Scientist: The target is outer membrane protein assembly factor BamE, from Rhizomicrobium.

Target sequence: MAVQPPAPLPTPAPARPKRIVKEETKEPERLASVDPKSLIGLQPNAVERLLGSPTNVTRSTPSLVWTYAGQGCSFKVVFYPDIKTESFHALKFSASNGEDNSCIRNILTVKSNGPS

Starting binder: LFFFLFFFKNRREFRRYMRRIRRYLEDILEEMRRNGEITAEEMIEILAWFDYFVLEGLRELERR

Predicted starting complex, target first:
């Protein structure tokens, strides 16, 4: 059946189910984490909202590569052309040490050490 | 590249046509991949180049 709307995101965003929902919302450690797989399909501005500005931008036509330097690792996001949106979208990512989850978490932790 | 764009009146017509071509190209490449004539990586690269040139064409048509 349809189980779409109510559960997903107790959004701090607009719609809060006015009923007693479980909320929605988020644990602190979850707020600081980004699943690397969630980057797939995102346009550069969406990736920038999640990870911040890249350390380096490299054009490797037909792709565009963003590199984030962390402590002890670098994380790359590779964008490819997308005719549907007339833009680029992320199709690949990798951490230099092979630990994608820990590398991206390290990058986010460094960026959020101030106010988050 | 610019010669080809002369045949299209607007961006929507160009995009629709090129997306149709892309489907045919994808079908051909998939068959070649299955036959071992190209690798999956080569197929991805060919499609990426195709898409890149389509985006360049769309950018040029935007000026009209």
């Amino acid at each position: 059946m349809a189980v779409q709307p109510p559960a997903p995101l107790p959004t701090p965003a607009p719609a809060r189910p006015k009923r007693i929902v479980k909320e929605e919302t988020k644990e602190p450690e979850r707020l600081a984490s980004v699943d690397p797989k969630s980057l797939i399909g995102l346009q550069p501005n969406a990736v920038e909202r999640l990870l911040g500005s890249p350390t380096n931008v490299t054009r490797s036509t037909p792709s565009l590569v963003w590199t984030y330097a962390g402590q002890g690792c670098s994380f790359k996001v590779v964008f490819y052309p997308d005719i549907k949106t007339e833009s680029f979208h992320a199709l690949k990512f990798s951490a230099s040490n092979g630990e994608d989850n820990s590398c991206i978490r390290n990058i986010l932790t460094v960026k959020s050490n101030g106010p988050s | 590249l610019f010669f080809f764009l002369f045949f299209f009146k607007n961006r929507r017509e160009f995009r629709r046509y090129m997306r149709r071509i892309r489907r045919y190209l994808e079908d051909i490449l998939e068959e070649m991949r299955r036959n071992g004539e190209i690798t999956a990586e080569e197929m991805i690269e060919i499609l990426a180049w195709f898409d890149y040139f389509v985006l360049e064409g769309l950018r040029e048509l935007e000026r009209r």

Colleague: All the structures and binding effects here come from computation, not from measurement.

Scientist: The first trial is E56Q, in the binder's third helix, where Glu56 has no lasting contact with the target. Should it be avoided?

Colleague: Not necessarily; it's predicted to be neutral. Gln56 doesn't engage the target either, so the charge here probably matters little. The starting binder remains the parent sequence, the best so far.

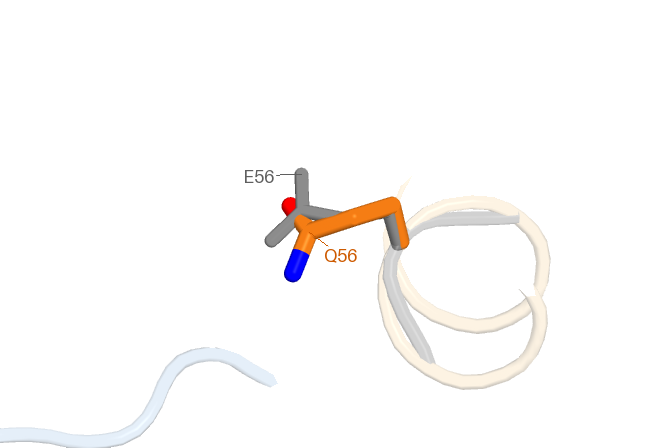
E56Q, with no target residue near enough to draw; close-ups show old side chains in gray, new ones in orange and target residues in blue. Only one of the repeated predictions is pictured each time, with dashes for its possible hydrogen bonds; the text goes by what most predictions agree on, which may be fewer bonds.

Scientist: Arg22, in the binder's second helix, grazes Ile83 in a target loop. Is predicted binding worse or better with R22M?

Colleague: Much worse. Met22 grazes Ile83 too, so the contacts don't explain the drop.

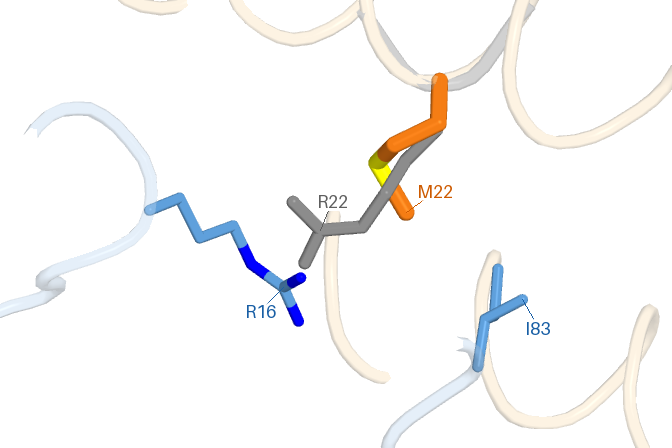
R22M with the target's Arg16 and Ile83.

Scientist: Glu41, in the third helix, only brushes Lys92 on a target strand. True or false: the E41D variant would outperform the parent sequence.

Colleague: False, the two would roughly tie in predicted binding. Asp41 keeps the negative charge and the same marginal contact. The parent sequence stays.

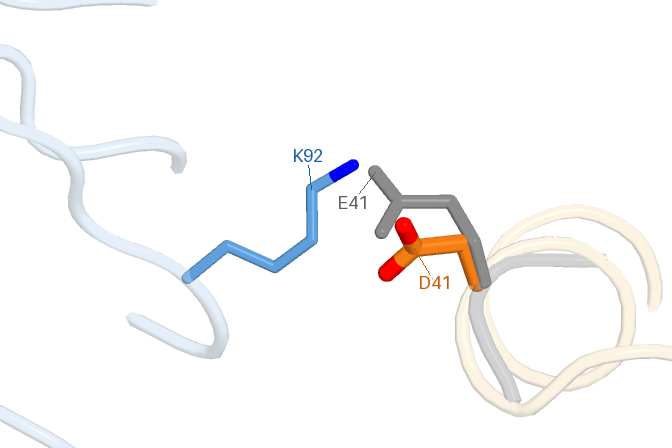
E41D with the target's Lys92.

Scientist: In that same helix, Val54 rests against the target's Ile83, and Leu58 against its Glu86. Should V54S with L58Q be avoided?

Colleague: Yes, predicted binding drops. Ser54 still meets Ile83, but Gln58 only skims Ile83 and Glu86. The binder's Arg15 gains a hydrogen bond to the Ile83 backbone and contact with Glu86, and its Arg19 reaches the target's Lys84. Losing two hydrophobic side chains may outweigh those gains, though neither mutation can be blamed alone.

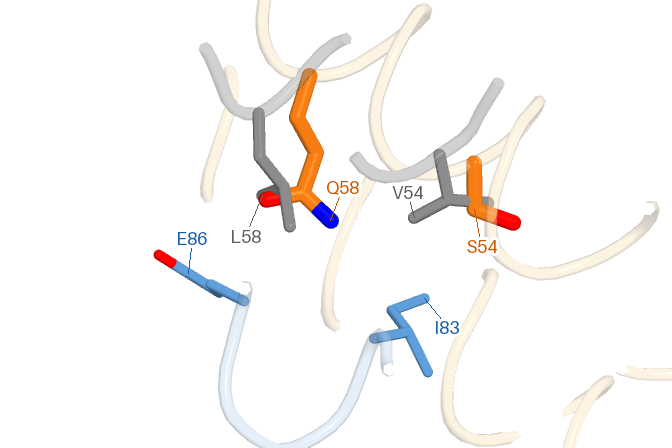
V54S and L58Q with the target's Ile83 and Glu86.

Scientist: The binder's Asp51, also in the third helix, lies against the target's Pro81 and Ile83. Is binding worse or better with D51S?

Colleague: Better, by prediction. Ser51 keeps both contacts, while the binder's Arg15, Arg19 and Arg22 settle against the target's Glu86, Lys84 and Ile83, respectively. Pressing a carboxylate against nonpolar residues costs it hydration, and a small, uncharged serine likely avoids that penalty. This becomes the parent sequence.

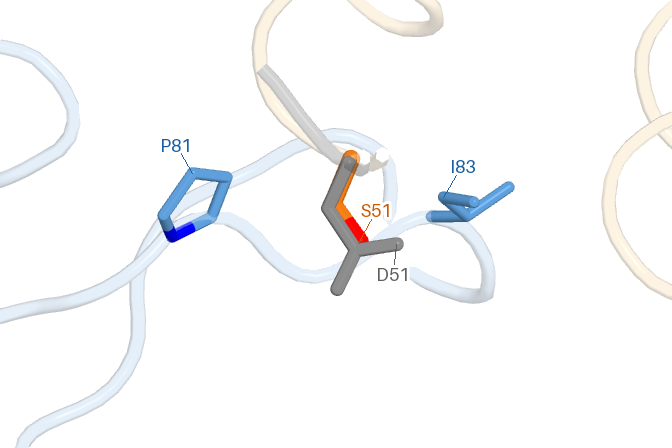
D51S with the target's Pro81 and Ile83.

Scientist: The binder's Arg19 touches the target's Ile83 and Lys84, putting two positive charges close together. Its Tyr52 covers the target's loop residues Thr61 and Pro62. True or false: R19V with Y52W would outperform the parent sequence.

Colleague: False, they're expected to be about level. Val19 keeps both contacts without the charge, and Trp52 adds the target's Pro81. Either both mutations matter little or their effects cancel. Neither is kept.

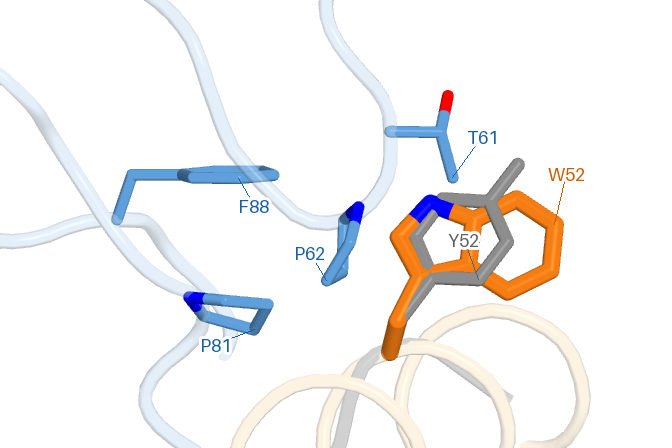
Y52W with the target's Thr61, Pro62, Pro81 and Phe88.

Scientist: Arg15, in the second helix, leans on the target's Ile83 and Glu86 and forms a salt bridge with the latter. Should R15F be avoided?

Colleague: Yes, predicted binding falls sharply. The variant has no reliable placement on the target, so its contacts are unknown. Phenylalanine can't form a salt bridge, and its rigid ring may suit this charged spot poorly.

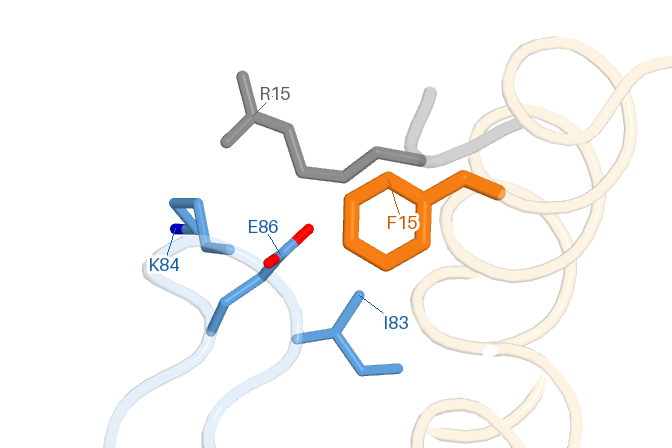
R15F with the target's Ile83, Lys84 and Glu86.

Scientist: Take that same Arg15, against Ile83 and paired with Glu86. Is predicted binding worse or better with R15K?

Colleague: Better. Lys15 preserves those interactions, adds contact with the target's Lys84 and hydrogen-bonds to that residue's backbone. Its slimmer tip may be better able to serve both the acid and the backbone. R15K joins D51S in the parent sequence.

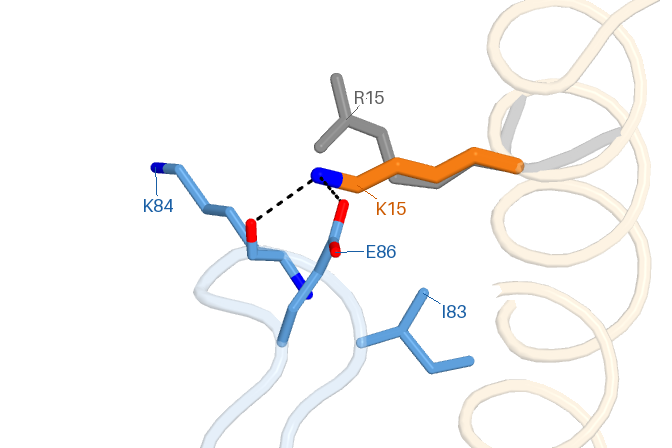
R15K with the target's Ile83, Lys84 and Glu86.

Scientist: The binder's Trp49 and Tyr52 both cover the target's Thr61 and Pro62. True or false: W49V with Y52W would outperform the parent sequence.

Colleague: False, it's predicted to underperform. Val49 holds Pro62 but loses Thr61. Trp52 keeps both and also touches Pro81, and the binder's Glu45 gains a hydrogen bond to the target's Tyr80. Y52W was part of a neutral pair earlier, so I suspect the loss of Trp49's broad ring, but this trial doesn't isolate it.

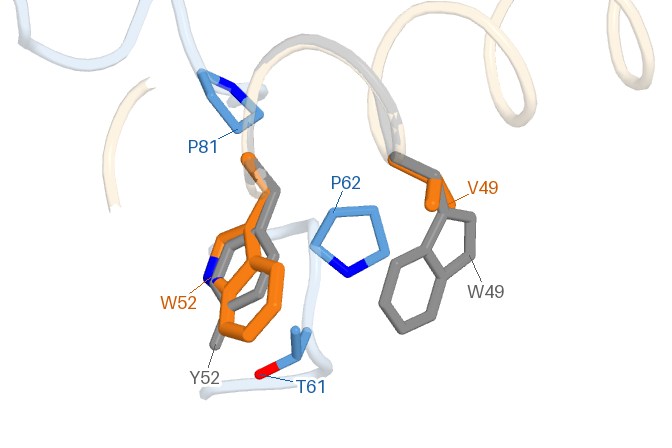
W49V and Y52W with the target's Thr61, Pro62 and Pro81.

Scientist: Back to the binder's Val54, which sits against the target's Ile83. Should V54N be avoided?

Colleague: Yes, the computed loss of binding is large. Asn54 still touches Ile83 and the binder's Leu55 joins it, but the binder's Arg19, Arg22 and Phe50 all lose that contact. A polar amide seems to disrupt the cluster around Ile83, which also fits the setback when serine was here.

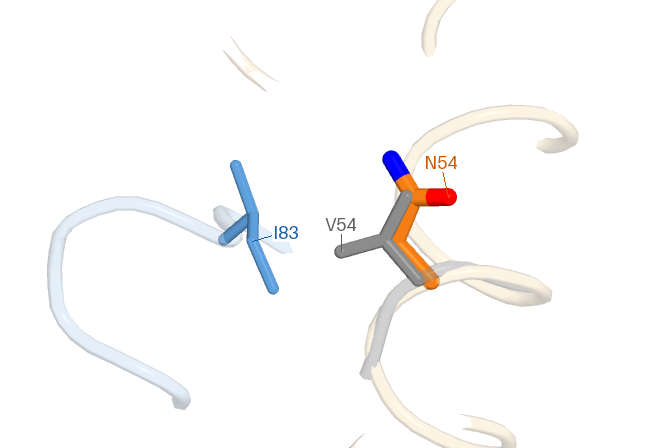
V54N with the target's Ile83.

Scientist: The binder's Arg22 now rests on the target's Ile83, and its Glu45 just skims Thr61 and Pro62. Is binding worse or better with R22K and E45D together?

Colleague: Neither; the prediction is about unchanged. Lys22 stays on Ile83, and Asp45 skims only Pro62. Both keep their charges. Given the methionine result, position 22 may prefer a positive residue, though no salt bridge to the target accounts for that. The parent sequence stands.

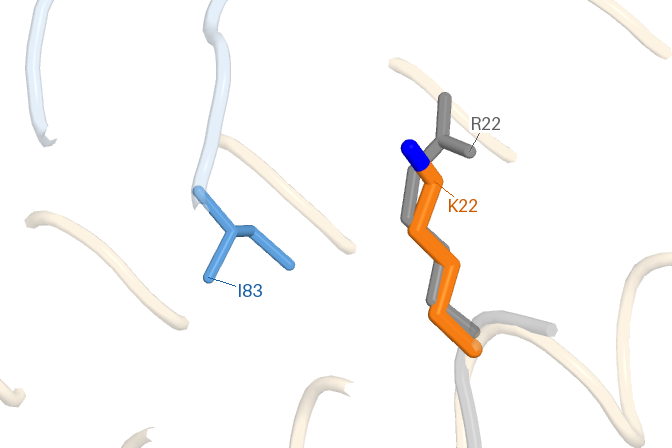
R22K with the target's Ile83.

Scientist: In the third helix, Ala48 nestles against the target's Pro62 and Tyr80, while Arg59 has no stable contact. True or false: A48R with R59Y would outperform the parent sequence.

Colleague: False, it would fall far behind in predicted binding, with no dependable bound arrangement. A long, charged arginine may not fit where alanine sat, although R59Y could contribute too.

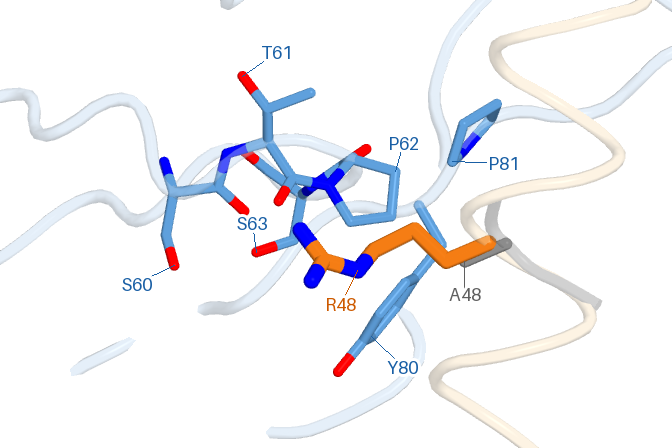
A48R laid onto the parent sequence's pose, with target residues including Pro62, Tyr80 and Pro81.

Scientist: The binder's Arg19 still touches the target's Ile83 and the like-charged Lys84. Should R19L be avoided?

Colleague: Not necessarily; it's modelled as neutral. Leu19 keeps both contacts without the charge, much as valine did. That suggests the repulsion costs little and the side chain's carbons supply the contact. Arg19 stays.

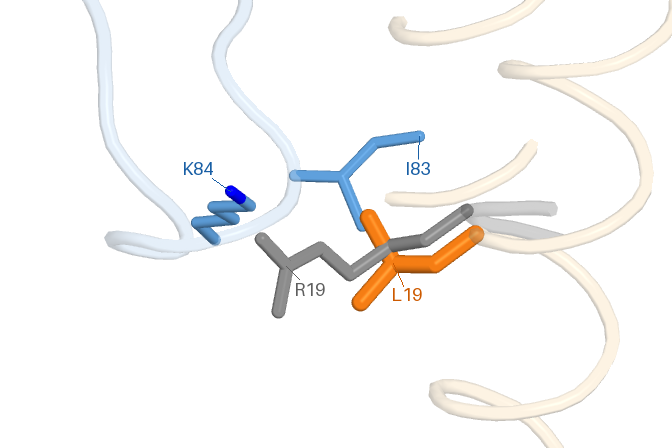
R19L with the target's Ile83 and Lys84.

Scientist: In the current parent sequence, Glu41 forms a salt bridge with the target's Lys92, and Ile44 touches the target's Tyr80. Is predicted binding worse or better with E41D and I44L?

Colleague: Better. Asp41 retains the salt bridge, and Leu44 contacts both Tyr80 and Lys92. Leucine branches farther from the backbone, which may help it span these two strand residues. E41D alone was neutral, hinting at Leu44, but that was in an earlier parent sequence, so the pair shares the credit. Both are carried forward.

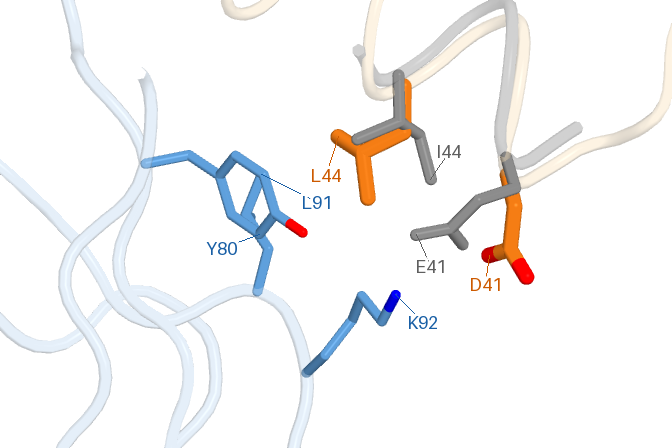
E41D and I44L with the target's Tyr80, Leu91 and Lys92.

Scientist: Arg11, in the second helix, makes another salt bridge to the target's Glu86. True or false: the R11D variant would outperform the parent sequence.

Colleague: False, it's expected to bind less well. Asp11 has no lasting target contact, and the binder's Glu62 now lies near Glu86. Trading an attraction for nearby negative charge is the likely cost.

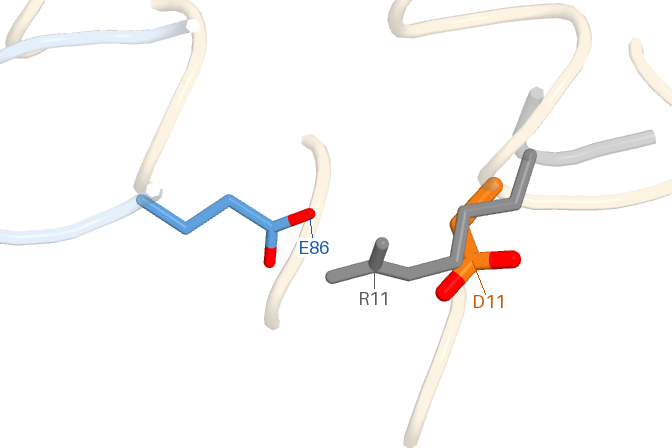
R11D with the target's Glu86.

Scientist: Consider the binder's Ala48 again, against the target's Pro62 and Tyr80. Should A48W be avoided?

Colleague: Yes, predicted binding drops steeply, and no trustworthy complex emerges. Tryptophan often stacks well on proline and tyrosine, but here there is probably no room for it.

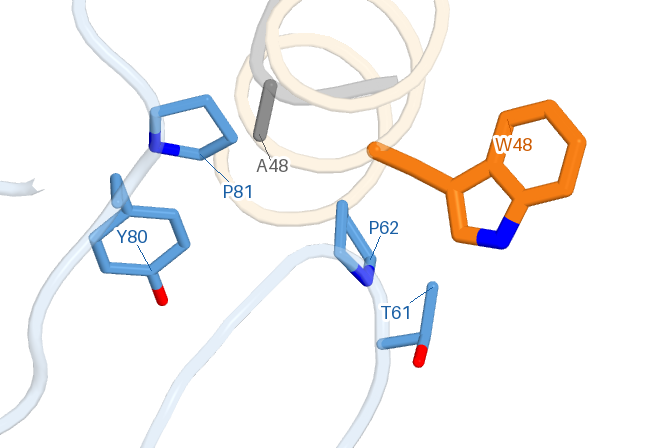
A48W laid onto the parent sequence's pose, with the target's Thr61, Pro62, Tyr80 and Pro81.

Scientist: The binder's Ser51 touches the target's Pro81 and Ile83. Is binding worse or better with S51L?

Colleague: Far worse, according to the prediction. Leu51 touches both, but the binder shifts. Its Arg22 and Phe50 leave Ile83, while its Lys15 gains a hydrogen bond to the Ile83 backbone and its Leu55 meets the target's Ser87. With serine ahead of both aspartate and leucine, small size appears to matter more than hydrophobicity here.

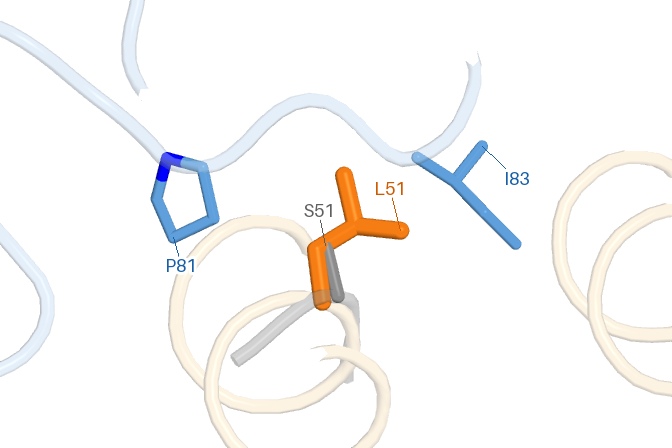
S51L with the target's Pro81 and Ile83.

Scientist: What about A48I, replacing the binder's alanine beside the target's Pro62 and Tyr80? True or false: it would outperform the parent sequence.

Colleague: False, it's predicted to underperform by a wide margin, again without a credible docked position. Arginine, tryptophan and isoleucine differ in chemistry but are all larger than alanine, so crowding is the simplest inference.

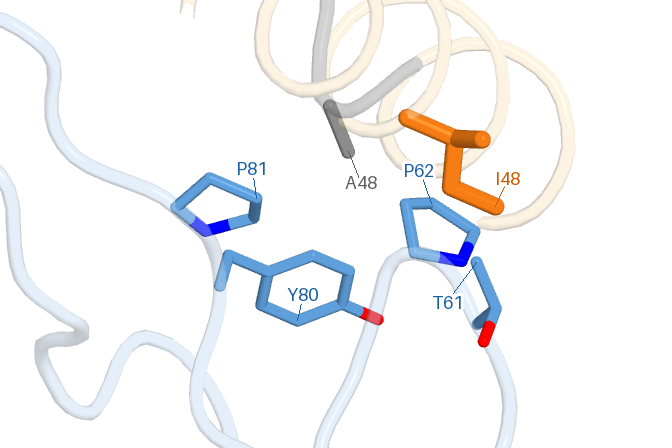
A48I laid onto the parent sequence's pose, with the target's Thr61, Pro62, Tyr80 and Pro81.

Scientist: The binder's Leu44 spans the target's Tyr80 and Lys92. Should L44F be avoided?

Colleague: Yes, computed binding weakens. Phe44 keeps both contacts and adds the target's Leu91, but the binder moves on the target. Accommodating the ring may cost more than the extra contact returns, so Leu44 stays.

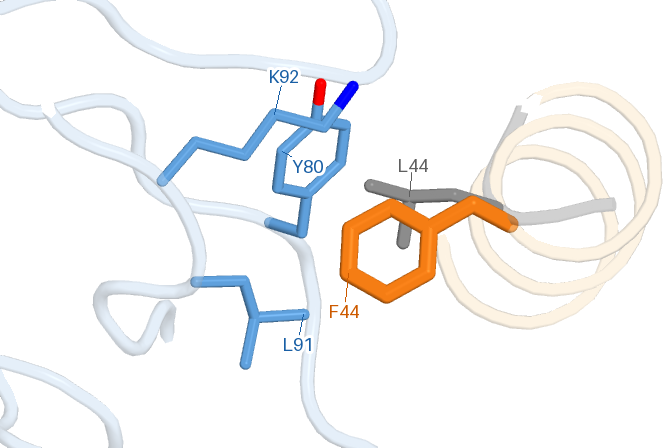
L44F with the target's Tyr80, Leu91 and Lys92.

Scientist: Which design comes out best overall?

Colleague: The one carrying R15K, E41D, I44L and D51S. It is predicted to bind far better than the starting binder, and its interface is modelled with confidence.

Final binder: LFFFLFFFKNRREFKRYMRRIRRYLEDILEEMRRNGEITADEMLEILAWFSYFVLEGLRELERR

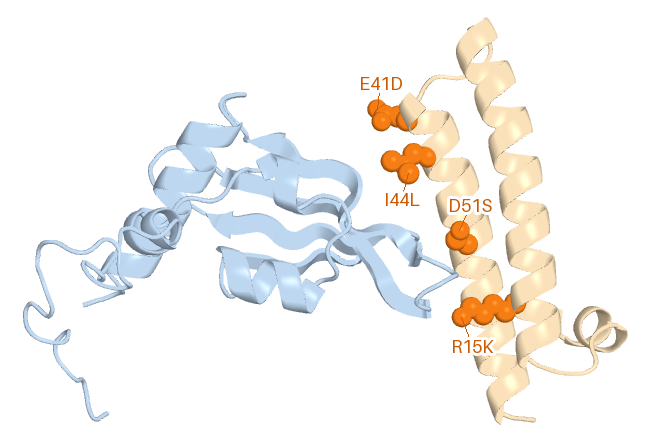
The whole final complex, with the target in pale blue, the binder in pale orange and the side chains that differ from the start as orange spheres.

Scientist: So what does this target want from a binder?

Colleague: The predictions favor close, mostly nonpolar packing with complementary charges alongside. In the binder's third helix, that means a tiny alanine at 48 against the target's Pro62 and Tyr80, and a small, uncharged serine at 51 against Pro81 and Ile83. Nonpolar Val54 and Phe50 meet Ile83, Leu55 and Leu58 lie along Glu86, and aromatic Trp49 and Tyr52 cover Thr61 and Pro62. Leucine at 44 and an acid at 41 suit the patch around the target's Tyr80 and Lys92.

In the second helix, they favor positive residues at 11 and 15 for the target's Glu86, with lysine preferred at 15, and arginine or lysine at 22. Positions 19 and 56 look tolerant. They argue against bulk at 48 or 51, phenylalanine at 15 or 44, methionine at 22, a polar residue at 54, and negative charge at 11 or 51.